The surface this binder covers is mostly helical, with exposed leucines, valines and a methionine set among polar and charged side chains. It belongs to EH domain binding protein, variant 2, from Schistosoma, and the sequence here may be just one domain.

The target: MAYEPGTALEEELLRRWFILVNKKNALIHRGFQLSIMEKEDDLKKKMKMLQDELRSILSVEDYLKTDNDRRREDLLLQDLVRLVNERDDIIQELDLHEKVLAEELELEQNAGYMSYGRRRIDKSCVLQ

The starting design, a 64-residue minibinder that meets the target with its first two helices: NKRLKLYMKAAKALAKWFKEQDGDDEEAKEIIKLIAKKAIKYMKEHGLEELEDELEELEEELED

The two are predicted to dock like this:
């Protein structure tokens, strides 16, 4: 039991530290994924409501529509386009998140230069 | 003219929405057909008949 006591303890503490960092990063990514899923679900619900309203107003003959009915029809059609644009924005958010995730993985691989025999730590740095 | 552009834009947006969700949603197809029908009627009322074939082709593509 001859000892650089810091070598074994340091290796264990560093391994535990990398595990905690990976868990933290995984939780952050899961939180973002849940946020995106919530936004998508909200947009789907809005699209369903919009479809129901459009079916009703578009089925009415034009000569029976008031000026208010025509304005409502126009607004509903505009909202339809807006919802598609909002989904495009969510896709852009996801793309930016994936770029950040790729950069974090690259930094973790570079920072994993510690002890040469630390293959377990390298495997624990899995991108999610 | 603004209304025709709005009908076209809305139909294309709805078609994009459901194609991207791999949807075979009969409700969405019905609404797209209603929008196309209104666009064709509007076009006939305002002397834009030369565009009618393009709208009918859009409606047929969405039924497939």
């Amino acid at each position: 039991m001859a000892y650089e006591p810091g070598t074994a303890l340091e290796e264990e503490l560093l391994r535990r530290w990398f595990i905690l960092v990976n868990k933290k990063n995984a939780l952050i990514h899961r939180g973002f994924q849940l946020s995106i899923m919530e936004k998508e679900d909200d947009l789907k619900k809005k699209m369903k409501m919009l479809q129901d309203e459009l079916r009703s107003i578009l089925s009415v003959e034009d000569y029976l529509k008031t000026d208010n009915d025509r304005r409502r029809e126009d607004l509903l059609l505009q909202d339809l386009v807006r919802l598609v644009n909002e989904r495009d924005d969510i896709i852009q958010e996801l793309d930016l998140h994936e770029k950040v995730l790729a950069e974090e993985l690259e930094l973790e691989q570079n920072a994993g230069y510690m002890s040469y025999g630390r293959r377990r730590i390298d495997k624990s740095c899995v991108l999610q | 003219n603004k209304r025709l552009k709005l009908y076209m834009k809305a139909a294309k947006a709805l078609a994009k929405w459901f194609k991207e969700q791999d949807g075979d949603d009969e409700e969405a197809k019905e609404i797209i057909k209603l929008i196309a029908k209104k666009a064709i009627k509007y076009m006939k009322e305002h002397g834009l008949e030369e565009l009618e074939d393009e709208l009918e082709e859009l409606e047929e593509e969405l039924e497939d």

Every structure and binding effect here is a model's prediction, and none is an experimental finding. All swaps are in the binder, and each mutant is built on and compared with the current lead, the best design so far.

Is binding impaired by K9L+E27D? Not at all; it is predicted to improve. In the first helix, Leu9 rests on the target's Val81 as the lysine did, offering a greasier partner. In the second, the shorter Asp27 keeps the salt bridges to target Lys48 and Arg55. Elsewhere, binder Trp17 loses a backbone hydrogen bond to target Arg87, and binder Lys41 its salt bridge to target Asp62. Either swap could be responsible for the gain, and both go forward.

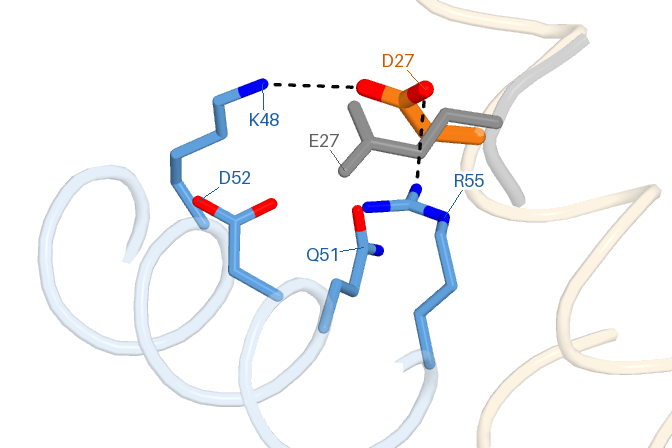
E27D beside target Lys48, Gln51, Asp52 and Arg55, with the old side chain gray, the new one orange and target residues blue. Each close-up shows one of several predicted models, with close polar atoms joined by dashes; the text goes by what most predictions agree on, which may be fewer bonds.

Gain, loss or no change from L9K+A13L? A large predicted loss. In the current lead, Leu9 touches target Val81, and Ala13 lies against that valine and Val84; the mutant cannot be placed reliably on the target. Since Lys9 was tolerated at the start, suspicion falls on the branched Leu13, though it is not tested alone. Neither swap is kept.

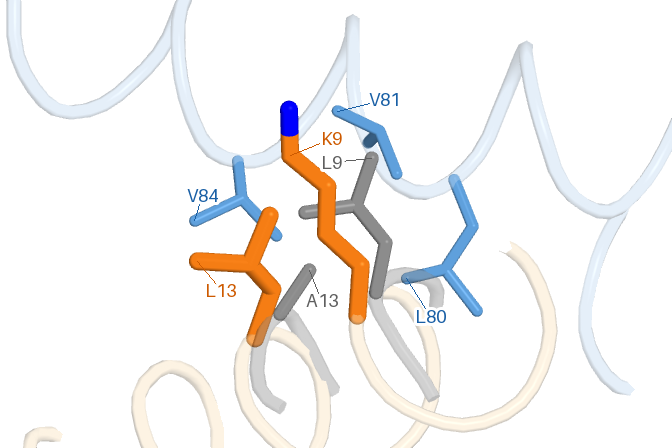
L9K+A13L with target Leu80, Val81 and Val84.

Would R3K+A13K tighten or loosen the grip on the target? Tighten it, the model predicts. Early in the first helix, Lys3 retains the arginine's salt bridges to target Glu73 and Asp74 and also nestles against Asp74, while binder Tyr7 settles onto Glu73. Lys13 covers the same valines as the alanine and adds a hydrogen bond to target Asn85. A greasy stem with a polar tip plausibly suits that spot, although the credit cannot be divided. This mutant becomes the current lead.

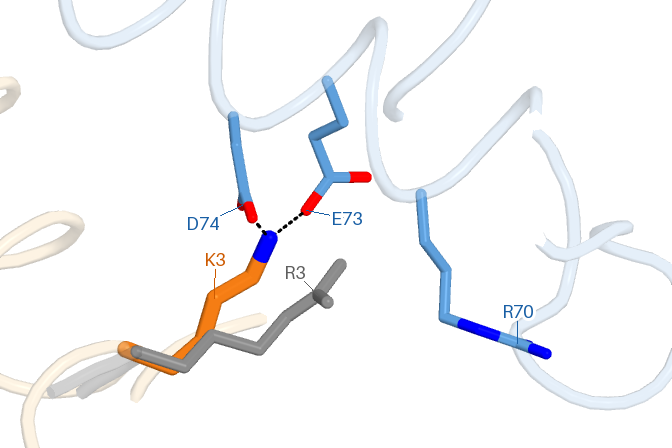
R3K with target Arg70, Glu73 and Asp74.

In which direction does L14Q push binding? Upward, by prediction. Leu14, in the first helix, lies against target Met47 and Leu80. Glutamine gives up the methionine, stays on Leu80 and forms a hydrogen bond to target Gln51. That polar partnership seems worth more than the lost packing, and Gln14 is carried forward.

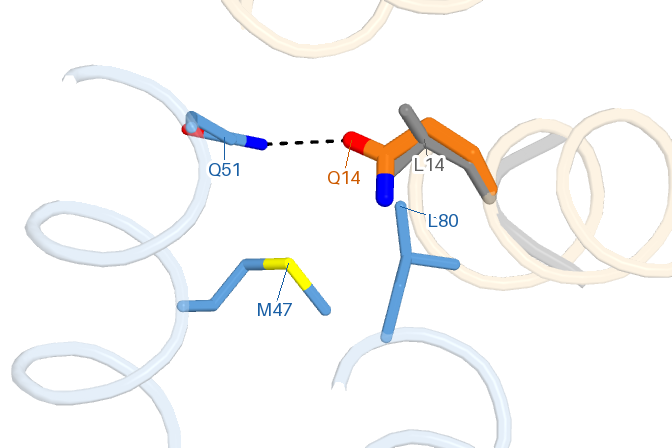
L14Q with target Met47, Gln51 and Leu80.

Is binding impaired by W17Y+E20W? Yes, predicted binding is impaired. Late in the first helix, Trp17 spans target Leu43, Lys44, Met47, Val84 and Arg87, whereas the smaller tyrosine reaches only Met47 and Arg87. Trp20 trades the glutamate's salt bridge to target Arg87 for packing against Val84, Arg87, Asp88 and Ile91. The binder's loop residue Asp25 also loses its hydrogen bond to target Gln51. The new packing apparently fails to repay these losses, so the current lead stands.

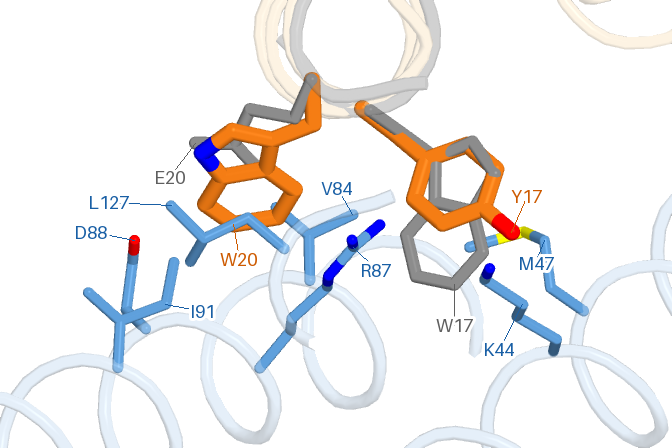
W17Y+E20W with target Lys44, Met47, Val84, Arg87, Asp88, Ile91 and Leu127.

Gain, loss or no change from Q14R+I35F? A heavy computed loss. Gln14 had been bonded to target Gln51, with the second helix's Ile35 against target Leu77, and now no trustworthy arrangement of the complex emerges. Both replacements are larger and might crowd the interface, but that is conjecture. The mutant is dropped.

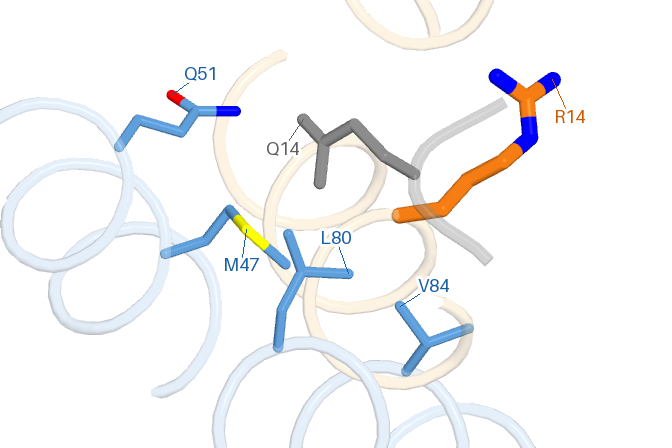
Q14R laid onto the earlier design's pose, with target Met47, Gln51, Leu80 and Val84.

Would E20S+L51Y tighten or loosen the grip? It is expected to tighten it. Glu20 pairs with target Arg87 but sits near the like charge of Asp88; neutral serine still touches Arg87 and escapes the repulsion. Target Val84 gains contact with binder Lys16 and loses it with binder Trp17. Binder position 51, in the third helix, has no lasting target contact before or after. Charge relief is a tempting explanation, though the tyrosine could help indirectly. Both swaps join the current lead.

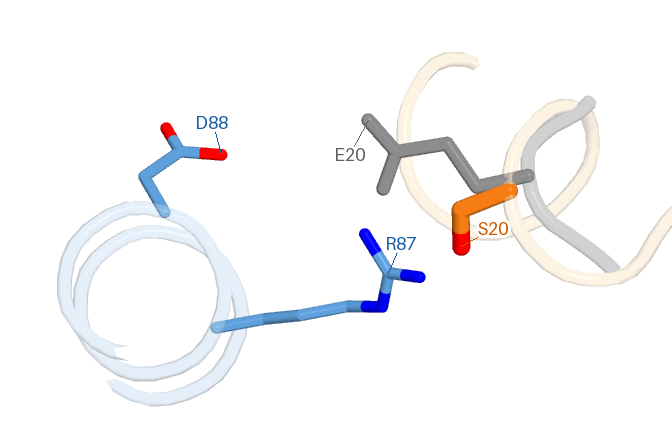
E20S with target Arg87 and Asp88.

In which direction does E30Q push binding? Steeply downward, in the model. Glu30, in the second helix, lies along target Arg55 and forms a salt bridge with it. Glutamine has nearly the same shape without the charge, yet the binder's placement becomes uncertain. This suggests the negative charge matters here, and Glu30 stays.

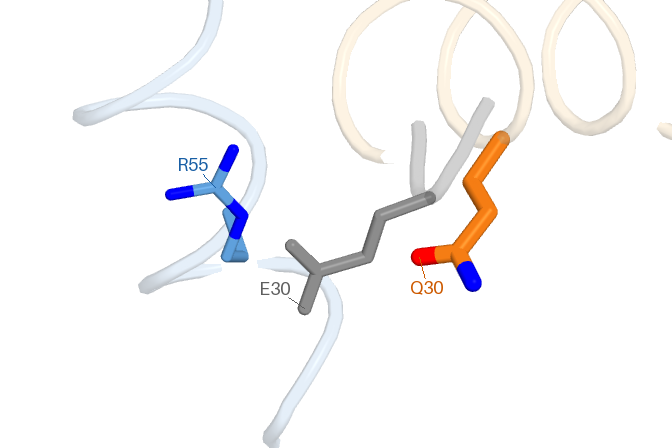
E30Q with target Arg55.

Is binding impaired by K3R+Q14I? Yes, severely, according to the prediction. Arg3 keeps the salt bridge to target Asp74 and leans on Arg70, but lets go of Glu73. Ile14 still touches target Leu80, but its side chain cannot hydrogen-bond to Gln51, and binder Asp25 loses its bond there too. Leaving that amide without these partners may be costly. The current lead is unchanged.

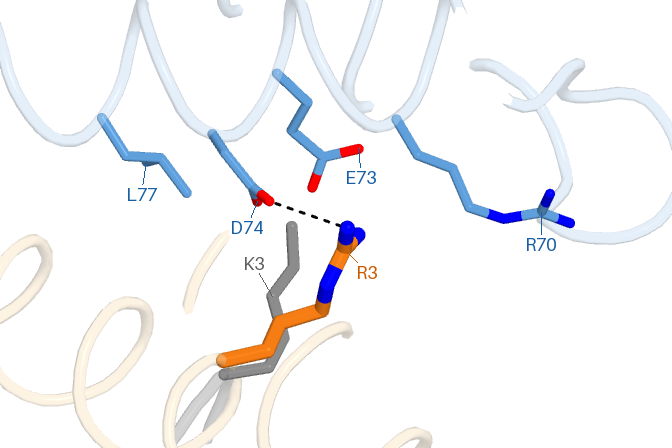
K3R with target Arg70, Glu73, Asp74 and Leu77.

Gain, loss or no change from K3R+I31Q? A large modelled loss. Arg3 again pairs with target Asp74 and misses Glu73. Ile31, in the second helix, fits against target Gln51, Leu54 and Arg55, while the polar glutamine retains only Leu54. Binder Gln14 and Asp25 also lose their hydrogen bonds to Gln51, so the isoleucine may help organize this region. The mutant is set aside.

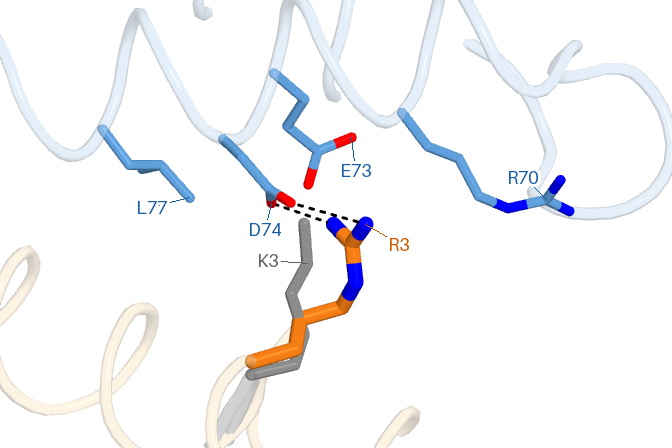
K3R near target Arg70, Glu73, Asp74 and Leu77.

Would K16E+D64N tighten or loosen the grip? Neither, likely; predicted binding is about the same. Lys16, in the first helix, touches target Val84 and pairs with Asp88. Glutamate surrenders those contacts and puts a like charge beside Asp88, while the binder's last residue makes no stable contact in either form. The contacts do not explain why this costs so little. The current lead is retained.

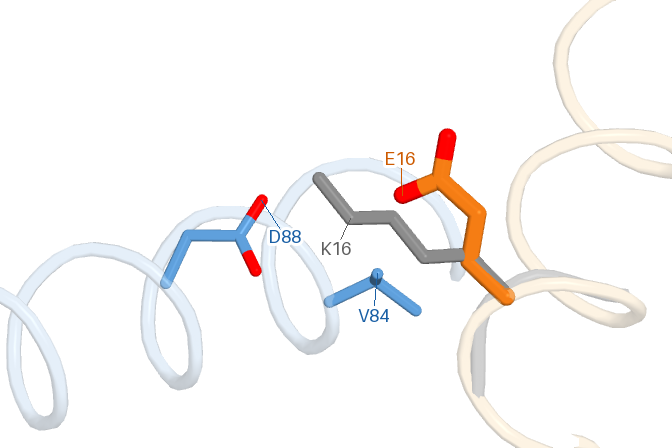
K16E with target Val84 and Asp88.

In which direction does D27E+K41E push binding? Far downward, as computed. Asp27 bridges to target Lys48 and Arg55; the longer glutamate keeps Lys48, loses Arg55 and contacts Gln51. Further along the second helix, reversing the charge of Lys41 removes its salt bridge to target Glu61. The whole binder also sits differently, so blame is hard to assign, and neither swap is kept.

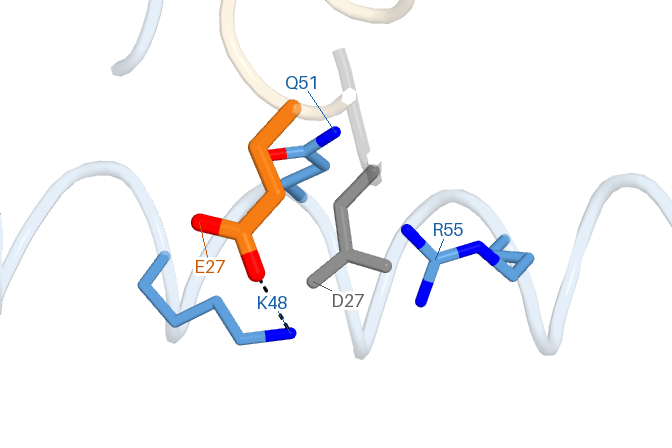
D27E with target Lys48, Gln51 and Arg55.

Is binding impaired by A28L+E30K? Yes, greatly, in the prediction. Ala28, in the second helix, only grazes target Gln51, while Glu30 pairs with target Arg55. The mutant finds no convincing position on the target. Lysine would put a positive charge beside that arginine, a likely problem, although the larger Leu28 may contribute. The current lead holds.

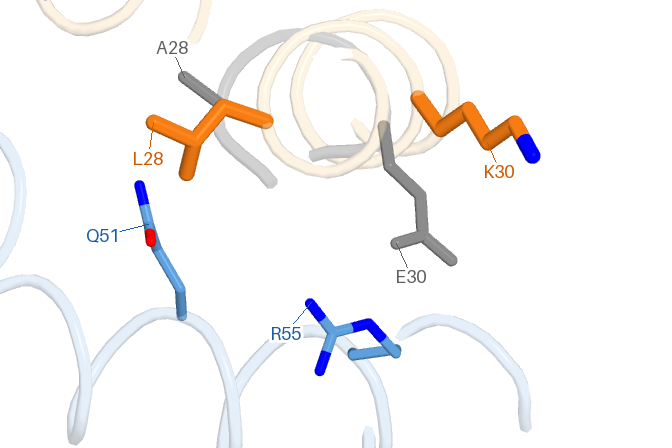
A28L+E30K laid onto the earlier design's pose, with target Gln51 and Arg55.

Gain, loss or no change from K3R+I31T? A predicted loss. This time Arg3 preserves the salt bridges to target Glu73 and Asp74, though binder Tyr7 no longer rests on Glu73. The small, polar Thr31 keeps target Leu54 but gives up Gln51 and Arg55, and binder Asp25 loses its hydrogen bond. Thinner packing is a reasonable explanation, but K3R is never tested alone. The mutant is not adopted.

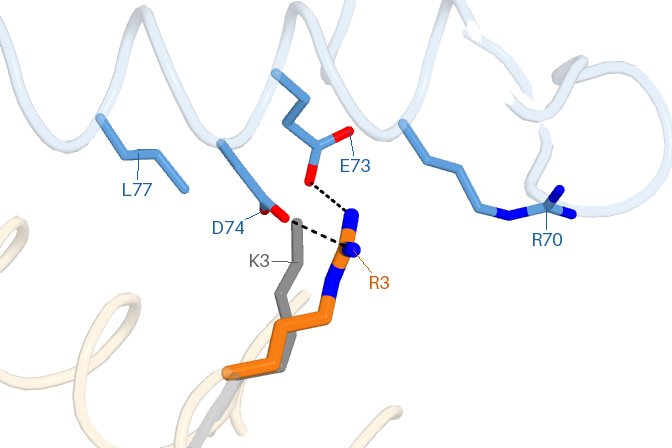
K3R alongside target Arg70, Glu73, Asp74 and Leu77.

Would K3N+Q14T tighten or loosen the grip? Loosen it sharply, the model predicts. There is no dependable complex to inspect. Asparagine lacks the charge that Lys3 offers target Glu73 and Asp74, and threonine may be too short to reach target Gln51 as Gln14 does. Both swaps are discarded.

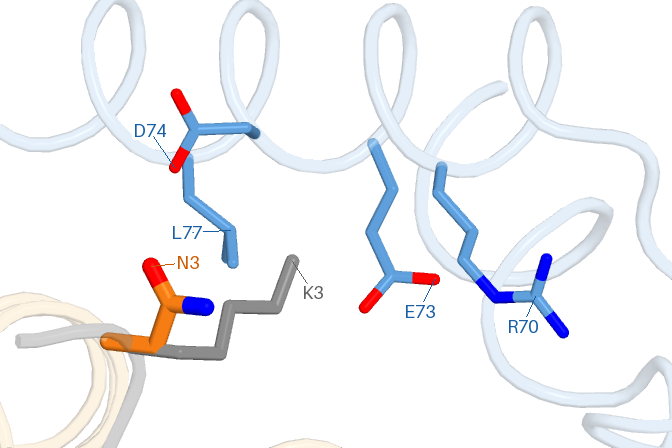
K3N with target Arg70, Glu73, Asp74 and Leu77.

In which direction does D25E+E30M push binding? A long way down, by prediction. The binder's position is again unresolved. Lengthening Asp25 could disturb its hydrogen bond to target Gln51, and methionine cannot replace the salt bridge from Glu30 to target Arg55. The latter fits the other swaps at position 30, which all remove the acid. The current lead remains.

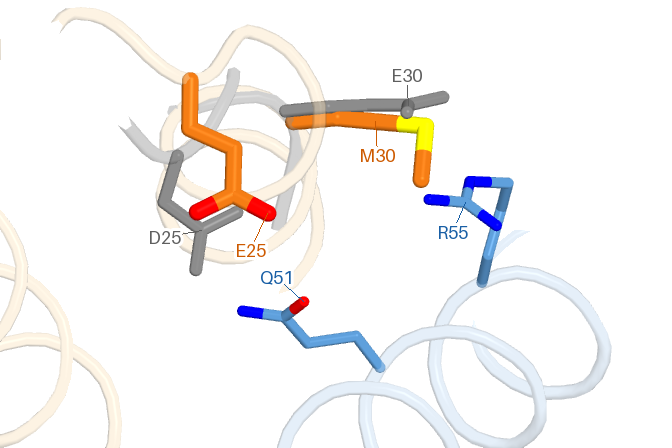
D25E+E30M laid onto the earlier design's pose, with target Gln51 and Arg55.

The best design overall carries R3K+K9L+A13K+L14Q+E20S+E27D+L51Y. It is predicted to bind far better than the start, with a confidently modelled interface.

Its sequence: NKKLKLYMLAAKKQAKWFKSQDGDDEDAKEIIKLIAKKAIKYMKEHGLEEYEDELEELEEELED

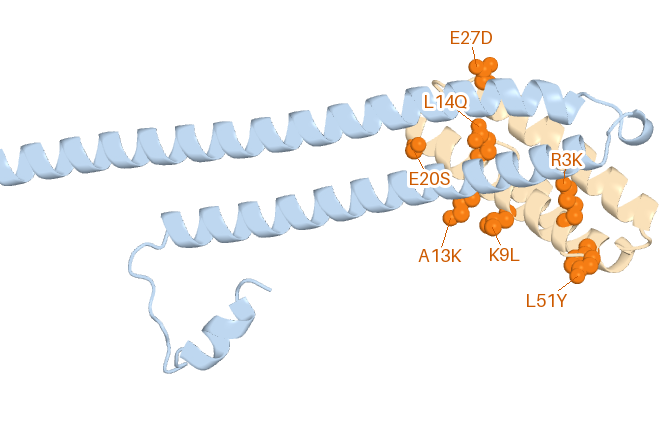
The whole final complex, with the target pale blue, the binder pale orange and side chains that differ from the start as orange spheres.

What, then, does this target want? Along the binder's first helix, the predictions favor lysine at position 3 beside target Glu73 and Asp74, and nonpolar surface from Leu6, Tyr7, Leu9 and Ala10 over target Leu77 and Val81. They favor side chains that both pack and hydrogen-bond at 13 and 14, namely lysine reaching target Asn85 and glutamine reaching target Gln51, followed by a broad tryptophan at 17 and a small, neutral serine at 20. The salt bridge from binder position 16 appears dispensable.

In the loop and second helix, they favor Asp25 facing target Gln51, Asp27 and Glu30 around target Lys48 and Arg55, and hydrophobic Ile31, Leu34 and Ile35 against the target's leucines, with Lys38 and Lys41 meeting target Asp62 and Glu61. They argue most directly against removing the negative charge at binder position 30. With less certainty, because those swaps came in pairs, they also disfavor polar residues at 31, a smaller ring at 17, leucine at 13, and arginine, isoleucine or threonine in place of Gln14.